# Mutating an antibody Fv against a Stenomitos frigidus acetyltransferase

A lone tryptophan, set in a short helix among charged residues, marks the site examined here. It belongs to an acetyltransferase from Stenomitos frigidus, of which the sequence below may be one domain.

Target: MLLQDKRTGSLIEVVEIVDLINPAKDKISGRVQSGEEEQDKEPIAKATLVFPSGESLPRCWIDADYRETKTSGK

Starting antibody Fv: VH: EVQLVQSGAEVKKPGESLRISCKGSGYTFIYFPIEWVRQMPGKGLEWMGDILPIISRINYSPSFQGHVTISADKSISTAYLQWSSLKASDTAMYYCARESSDIGFGYGYWGQGTLVTVSS VL: DIVMTQTPLSLPVTPGEPASISCKSSQSLFYSSMGKDALTWYLQKPGQSPQLLIYWASDRASGVPDRFSGSGSGTDFTLKISRVEAEDVGVYYCQNDKALPLTFGQGTKLEIK

This is the structural model for those sequences.
């Protein structure tokens, strides 16, 4: 799965989609692919990512308090 | 462009089953929740529930829990609202909607609505 | 459940004059992670699907004229139209977007008198 770093325009390969969709995780493991051959994986903040179309990530992926549902525990 | 297209109007009798649909296009369907909203004739909007298709997470409003079933078919980008036994009080307009991710919350995308008429 | 109460329920206005709609929630809609209130306004024009007007209590959705403004915080919110136009006719809804179940106000029908 490819996302885009909105700061640089670089494409990012997401290593683990389960981390991406989990609102309790603020970072994912990704591989930068802009201008060079594929790099080693590194932690990338979700807040810097958009879909390649430019659309923002769903709030339910990035906001642990989304609709005060099962994500808050207790 | 993001579009939500709903199935056509239905005329039913009490006790019959029904499934209505909402097909999403112009985006990756499985990543965004689909919301269902009821509007009874001459009345306001009521949130019925939602589904996040990628993990099949479903939330129901307490008013609708046990009365309707929300589901999705990820392979055809379609969400469903289903009754096993319709009542006359189910006569309403039913909308599907999706949040606008660019603004956080708020339903920026709405289907055209499906009118369901249940009469004896 | 968060109860959303709108007043008035019917709002006849003369074109060119201001209009104001109140929405009160039974619990705070303040969303601490964003520092904003999770209060949304919609307009449903006659025969149409609802359309988004205001999100985060005060932010106008794309394409919404600047004569529409939202204000308020916590439990008390207001939608204002500085100069009503004929195309503004319809039913206005506020919505709790903070906690499940999501809930709407009863609606305010704006009509030209």
């Amino acid at each position: 799965m490819l996302l885009q770093d909105k700061r640089t325009g670089s494409l990012i390969e997401v290593v683990e989609i389960v981390d991406l969709i989990n609102p309790a995780k603020d970072k994912i493991s990704g591989r930068v692919q802009s201008g060079e051959e594929e790099q080693d994986k590194e932690p990338i903040a979700k807040a810097t990512l958009v879909f390649p179309s430019g659309e923002s990530l769903p709030r339910c992926w990035i906001d642990a308090d989304y609709r005060e549902t099962k994500t808050s525990g207790k | 462009e993001v579009q939500l297209v709903q199935s056509g109007a239905e005329v039913k009798k009490p006790g019959e089953s029904l499934r209505i649909s909402c097909k999403g296009s112009g985006y990756t369907f499985i990543y965004f929740p689909i919301e269902w909203v009821r509007q009874m004739p001459g009345k306001g909007l009521e949130w019925m529930g939602d589904i996040l298709p990628i993990i099949s997470r479903i939330n129901y409003s307490p008013s609708f829990q046990g009365h309707v079933t929300i589901s999705a078919d990820k392979s055809i980008s379609t969400a469903y609202l289903q009754w096993s036994s319709l009542k006359a009080s189910d006569t309403a307009m039913y909308y599907c909607a999706r949040e606008s991710s660019d603004i956080g919350f708020g339903y920026g995308y709405w289907g055209q609505g499906t009118l369901v008429t249940v009469s004896s | 459940d968060i109860v959303m109460t709108q007043t008035p329920l019917s709002l006849p206005v003369t074109p060119g004059e201001p209009a104001s709609i109140s929405c009160k929630s039974s619990q705070s809609l303040f969303y601490s992670s964003m520092g904003k209130d999770a209060l949304t306004w919609y307009l449903q024009k006659p025969g149409q699907s609802p359309q988004l007007l205001i999100y985060w209590a005060s932010d106008r959705a794309s394409g919404v004229p600047d004569r529409f403004s939202g204000s308020g915080s916590g439990t008390d919110f207001t939608l204002k139209i500085s100069r009503v136009e004929a195309e503004d006719v319809g039913v206005y809804y506020c919505q709790n977007d903070k906690a499940l179940p999501l809930t709407f106000g009863q609606g305010t029908k704006l009509e030209i008198k």

Numbering runs sequentially along each chain. All structures were computed, and so was each verdict on whether a mutation strengthened, weakened or maintained binding. Every mutant was made from and compared with the baseline, the best design up to that point.

## Light-chain Leu102 to Phe

The starting design had no reliable placement on the target, so light-chain Leu102, in CDR-L3, had no assignable contacts. With Phe there, the antibody was less likely to bind, by the model. It too lacked a reliable placement, leaving the result unexplained, and Leu stayed.

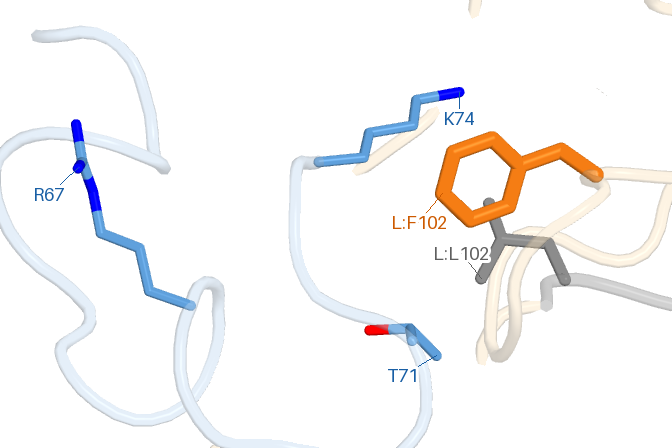
Light-chain Leu102 (gray) to Phe (orange), with target Arg67, Thr71 and Lys74 in blue. Dashes in these pictures mark polar contacts in a single prediction; the discussion ignores those that don't recur across predictions.

## Light-chain Ser33 to Tyr

Light-chain Ser33 in CDR-L1, its partners likewise unknown, became Tyr. Predicted affinity was essentially unchanged. The larger side chain did not settle the antibody onto the target, and the starting design remained the baseline.

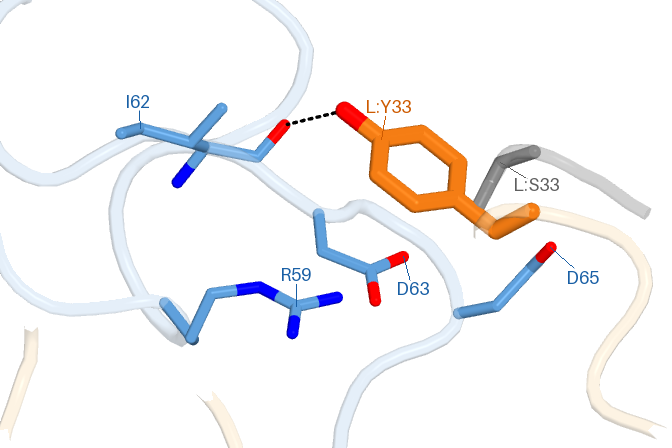
Light-chain Ser33 to Tyr, with target Arg59, Ile62, Asp63 and Asp65.

## Heavy-chain Ile54 to Phe

Phe replaced heavy-chain Ile54 in CDR-H2, another residue without defined contacts. The mutant came out ahead in the prediction and became the baseline. The complex now had a credible arrangement, with Phe54 resting against target Ile21. The broad ring probably covered this hydrophobic helix residue better than the branched Ile could.

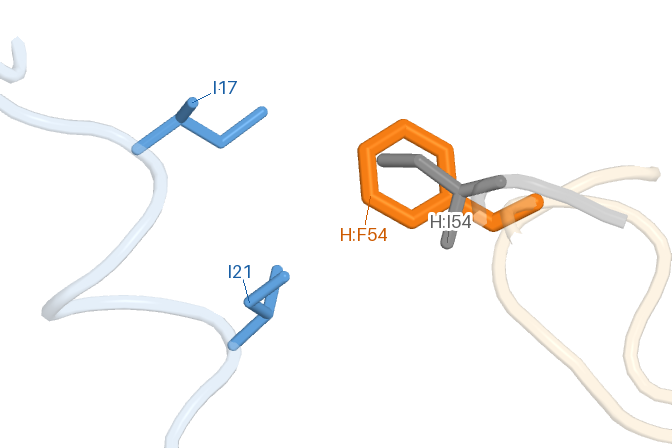
Heavy-chain Ile54 to Phe, with target Ile17 and Ile21.

## Heavy-chain Arg98 to Tyr

Heavy-chain Arg98 in CDR-H3 formed a salt bridge with target Glu55. Its mutation to Tyr was predicted to diminish binding sharply and was dropped. The mutant could no longer be placed with confidence, suggesting that the charge pair, which neutral Tyr cannot reproduce, helped anchor the loop.

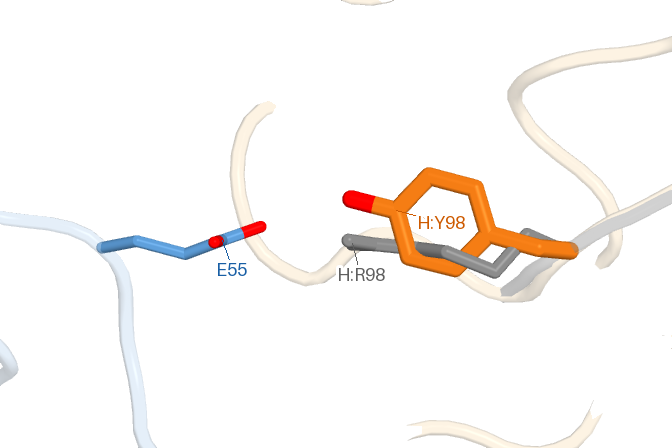
Heavy-chain Arg98 to Tyr, overlaid on the baseline's pose, with target Glu55.

## Heavy-chain Phe105 to Leu

Heavy-chain Phe105 in CDR-H3, which lay against target Arg59, became Leu. Predicted affinity decreased, so Phe stayed. Leu only grazed Arg59, and light-chain Ser33 lost its hydrogen bond to target Asp63, although CDR-L3 gained contacts with target Glu68. An aromatic face likely suits arginine's flat, charged group better than an aliphatic side chain does.

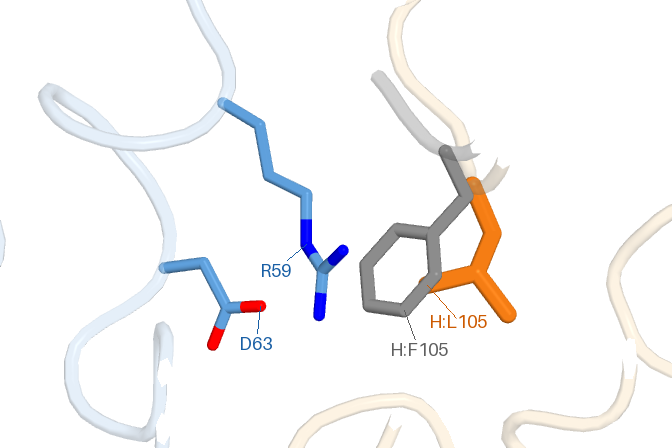
Heavy-chain Phe105 to Leu, with target Arg59 and Asp63.

## Light-chain Leu100 to Arg

Light-chain Leu100 in CDR-L3 packed against target Arg67. Substituting Arg was computed to be strongly unfavorable and was not kept. No dependable complex emerged, plausibly because a nonpolar contact had given way to repulsion between positive charges.

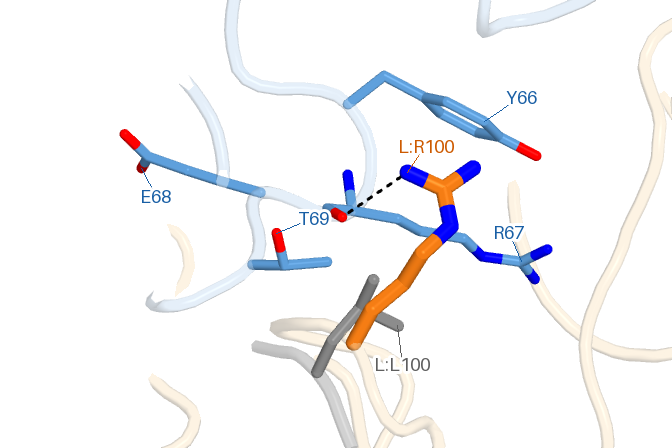
Light-chain Leu100 to Arg, with target Tyr66, Arg67, Glu68 and Thr69.

## Light-chain Tyr31 to Leu

Leu replaced light-chain Tyr31 in CDR-L1, which packed against target Asp63 and Asp65 and hydrogen-bonded to Asp63 and the backbone of Asp65 and Tyr66. The mutant came out behind in the prediction and was set aside. Leu merely brushed target Arg59, Asp63, Asp65 and Glu68. Gains elsewhere, including backbone bonds from CDR-L3 to Glu68, apparently could not make up for the tyrosine's polar contacts.

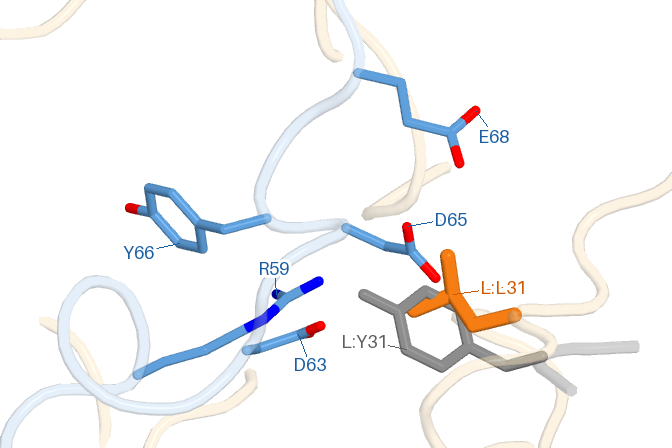
Light-chain Tyr31 to Leu, with target Arg59, Asp63, Asp65, Tyr66 and Glu68.

## Heavy-chain Gly104 to Ser

Heavy-chain Gly104 in CDR-H3, in faint contact with target Arg59, became Ser. This was predicted to diminish binding, and Gly was retained. Ser found no stable partner. Heavy-chain Glu99 traded its hydrogen bond to the Arg59 backbone for contacts with target Tyr66 and Arg67, while light-chain Ser33 lost its bond to target Asp63. Adding a side chain may have distorted a turn that needed glycine.

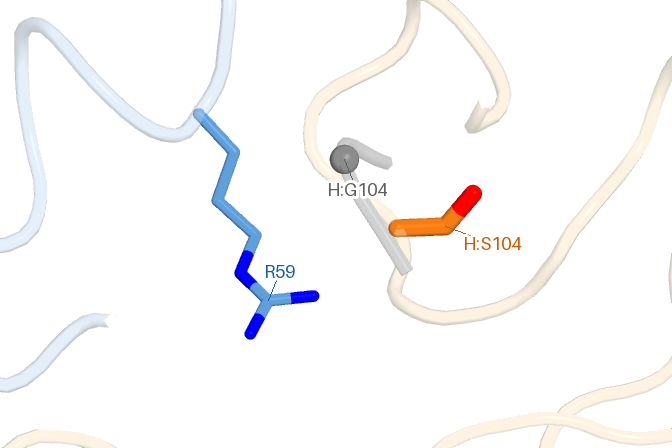
Heavy-chain Gly104 to Ser, with target Arg59.

## Light-chain Ser33 to Ala

In this baseline, light-chain Ser33 hydrogen-bonded to target Asp63. Changing it to Ala was computed to be unfavorable, so Ser stayed. Ala only skimmed target Asp63 and Asp65, and the missing hydroxyl was the likely cost. The Tyr tolerated earlier also had a hydroxyl, though its contacts were unknown.

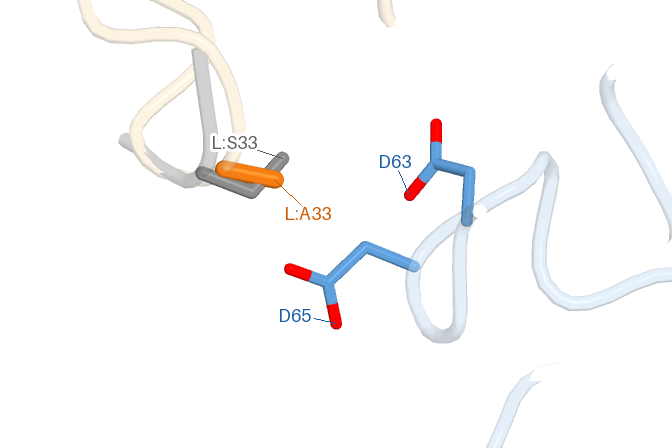
Light-chain Ser33 to Ala, with target Asp63 and Asp65.

## Heavy-chain Tyr31 to His

Heavy-chain Tyr31 in CDR-H1, nestled against target Met1, Phe51 and Trp61, became His. By the model, this mutant was far less likely to bind, and it was discarded. Its position on the target became uncertain. The smaller, more polar ring probably matched that hydrophobic cluster poorly.

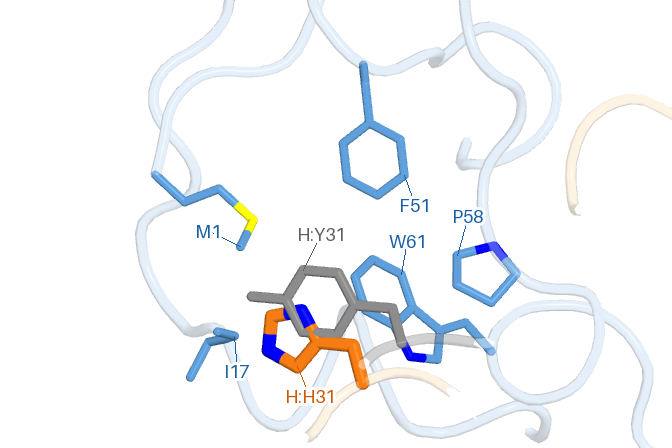
Heavy-chain Tyr31 to His, with target Met1, Ile17, Phe51, Pro58 and Trp61.

## Light-chain Asp97 to Gln

Gln replaced light-chain Asp97 in CDR-L3, which made only marginal contact with target Arg67. Predicted affinity decreased, and the baseline stood. The mutant gave no trustworthy complex to inspect, but a negative charge can attract arginine without close contact, and losing it may have mattered.

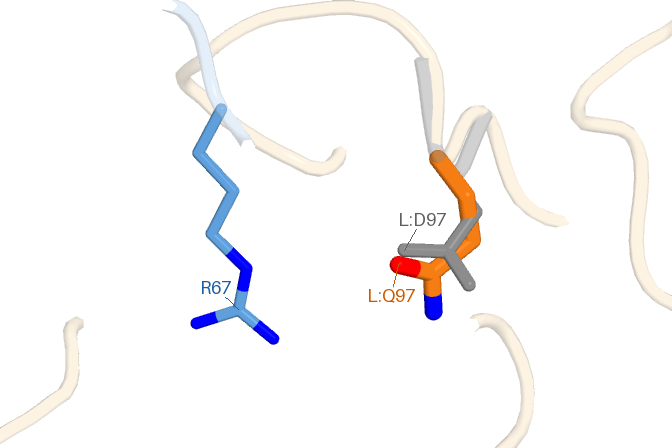
Light-chain Asp97 to Gln, with target Arg67.

## Heavy-chain Ile103 to Gly

Heavy-chain Ile103 in CDR-H3, which scarcely reached target Arg59, became Gly. The mutation was predicted to boost binding greatly and joined heavy-chain Phe54 in the baseline. The Gly103 backbone hydrogen-bonded to target Ser56, and heavy-chain Ser101 gained a backbone-to-backbone bond with the same residue. Shedding a bulky, little-used side chain seemingly let the loop bend closer.

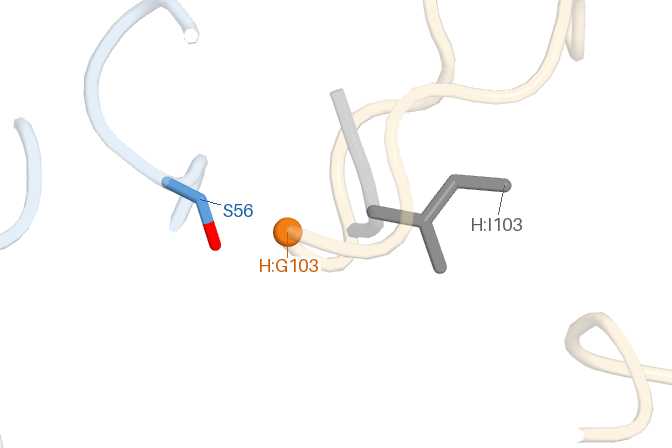
Heavy-chain Ile103 to Gly, with target Ser56.

## Heavy-chain Pro33 to Gly

Heavy-chain Pro33 in CDR-H1 sat against target Tyr66. The Gly mutant came out far behind in the prediction, so Pro stayed. Gly made no lasting contact, and light-chain Tyr31 lost a hydrogen bond to target Arg59, though heavy-chain Phe54 picked up target Ile17. Proline likely supplied both a packing surface and useful rigidity.

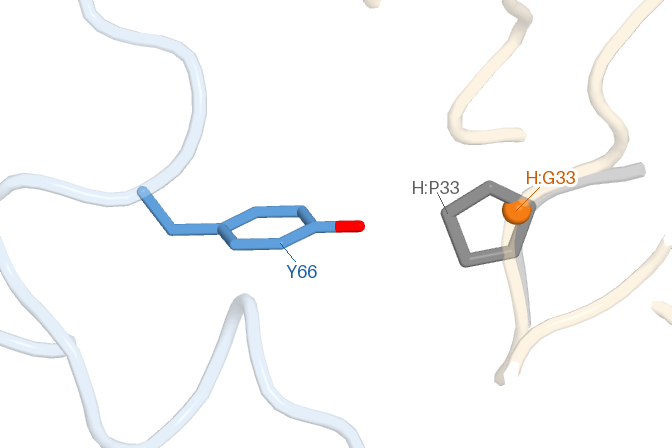
Heavy-chain Pro33 to Gly, with target Tyr66.

## Heavy-chain Leu52 to Glu

Heavy-chain Leu52 in CDR-H2, which leaned on target Cys60, became Glu. Predicted affinity increased, and the mutation was carried forward. Glu packed against both Cys60 and target Tyr66. Heavy-chain Pro33 reached Cys60, and heavy-chain Tyr107 and Arg57 hydrogen-bonded to target Arg67 and its backbone, respectively. These gains presumably outweighed the loss of the bond from light-chain Tyr31 to the Tyr66 backbone.

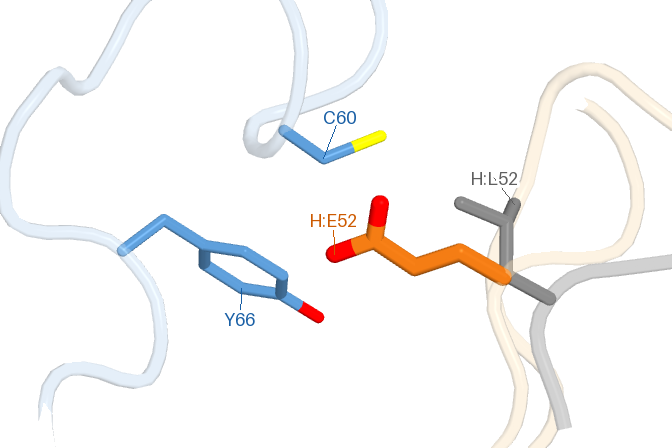
Heavy-chain Leu52 to Glu, with target Cys60 and Tyr66.

## Light-chain Tyr31 to Phe

Light-chain Tyr31 now hydrogen-bonded to target Arg59, Asp63 and the Asp65 backbone while packing against both aspartates. Its mutation to Phe was computed to be highly unfavorable and was rejected. Phe kept the packing but none of those bonds. The heavy chain also lost contacts with target Ile62, Tyr66 and Arg67, while CDR-L3 gained backbone bonds to target Glu68. Together with the Leu result, this pointed to the hydroxyl as the important feature.

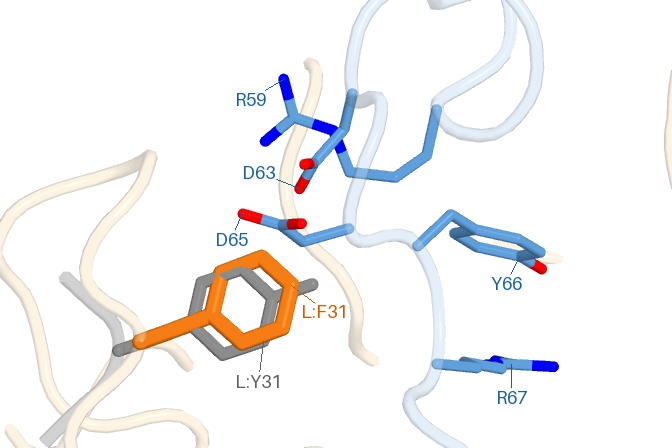
Light-chain Tyr31 to Phe, with target Arg59, Asp63, Asp65, Tyr66 and Arg67.

## Heavy-chain Ile54 to Phe, Ile103 to Gly and Leu52 to Glu together

The best design carried these three heavy-chain mutations. It had a confidently modelled interface and was far more likely to bind than the start, by the model.

Final sequence: VH: EVQLVQSGAEVKKPGESLRISCKGSGYTFIYFPIEWVRQMPGKGLEWMGDIEPFISRINYSPSFQGHVTISADKSISTAYLQWSSLKASDTAMYYCARESSDGGFGYGYWGQGTLVTVSS VL: DIVMTQTPLSLPVTPGEPASISCKSSQSLFYSSMGKDALTWYLQKPGQSPQLLIYWASDRASGVPDRFSGSGSGTDFTLKISRVEAEDVGVYYCQNDKALPLTFGQGTKLEIK

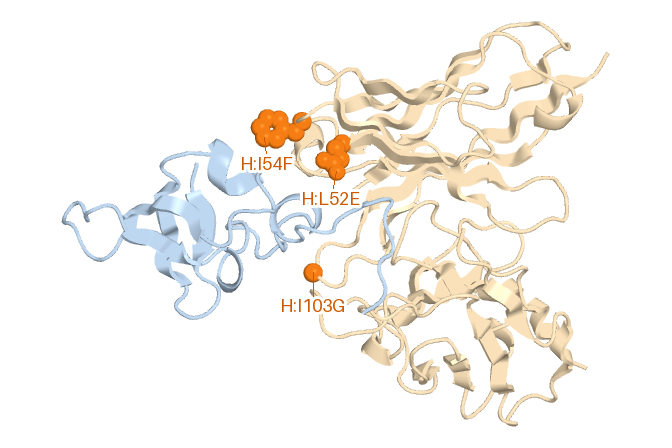
The final complex, with the target pale blue, the antibody pale orange and the mutated side chains as orange spheres.

The predictions favored large aromatic side chains on the target's hydrophobic patches: heavy-chain Tyr31 against Met1, Phe51 and Trp61, and heavy-chain Phe54 against Ile21. Beside target Cys60 and Tyr66, they preferred heavy-chain Pro33 and Glu52. In CDR-H3, they favored positive Arg98 opposite target Glu55, aromatic Phe105 on target Arg59, and glycines at 103 and 104, with the loop backbone meeting target Ser56.

On the light chain, they favored the hydroxyls of Tyr31 and Ser33 near target Asp63, nonpolar Leu100 and Leu102 against target Arg67, and acidic Asp97, which in the final model formed salt bridges with target Arg59 and Arg67. They argued against placing positive charge beside Arg67, stripping hydrogen-bonding hydroxyls, neutralizing charge pairs, and shrinking well-packed rings.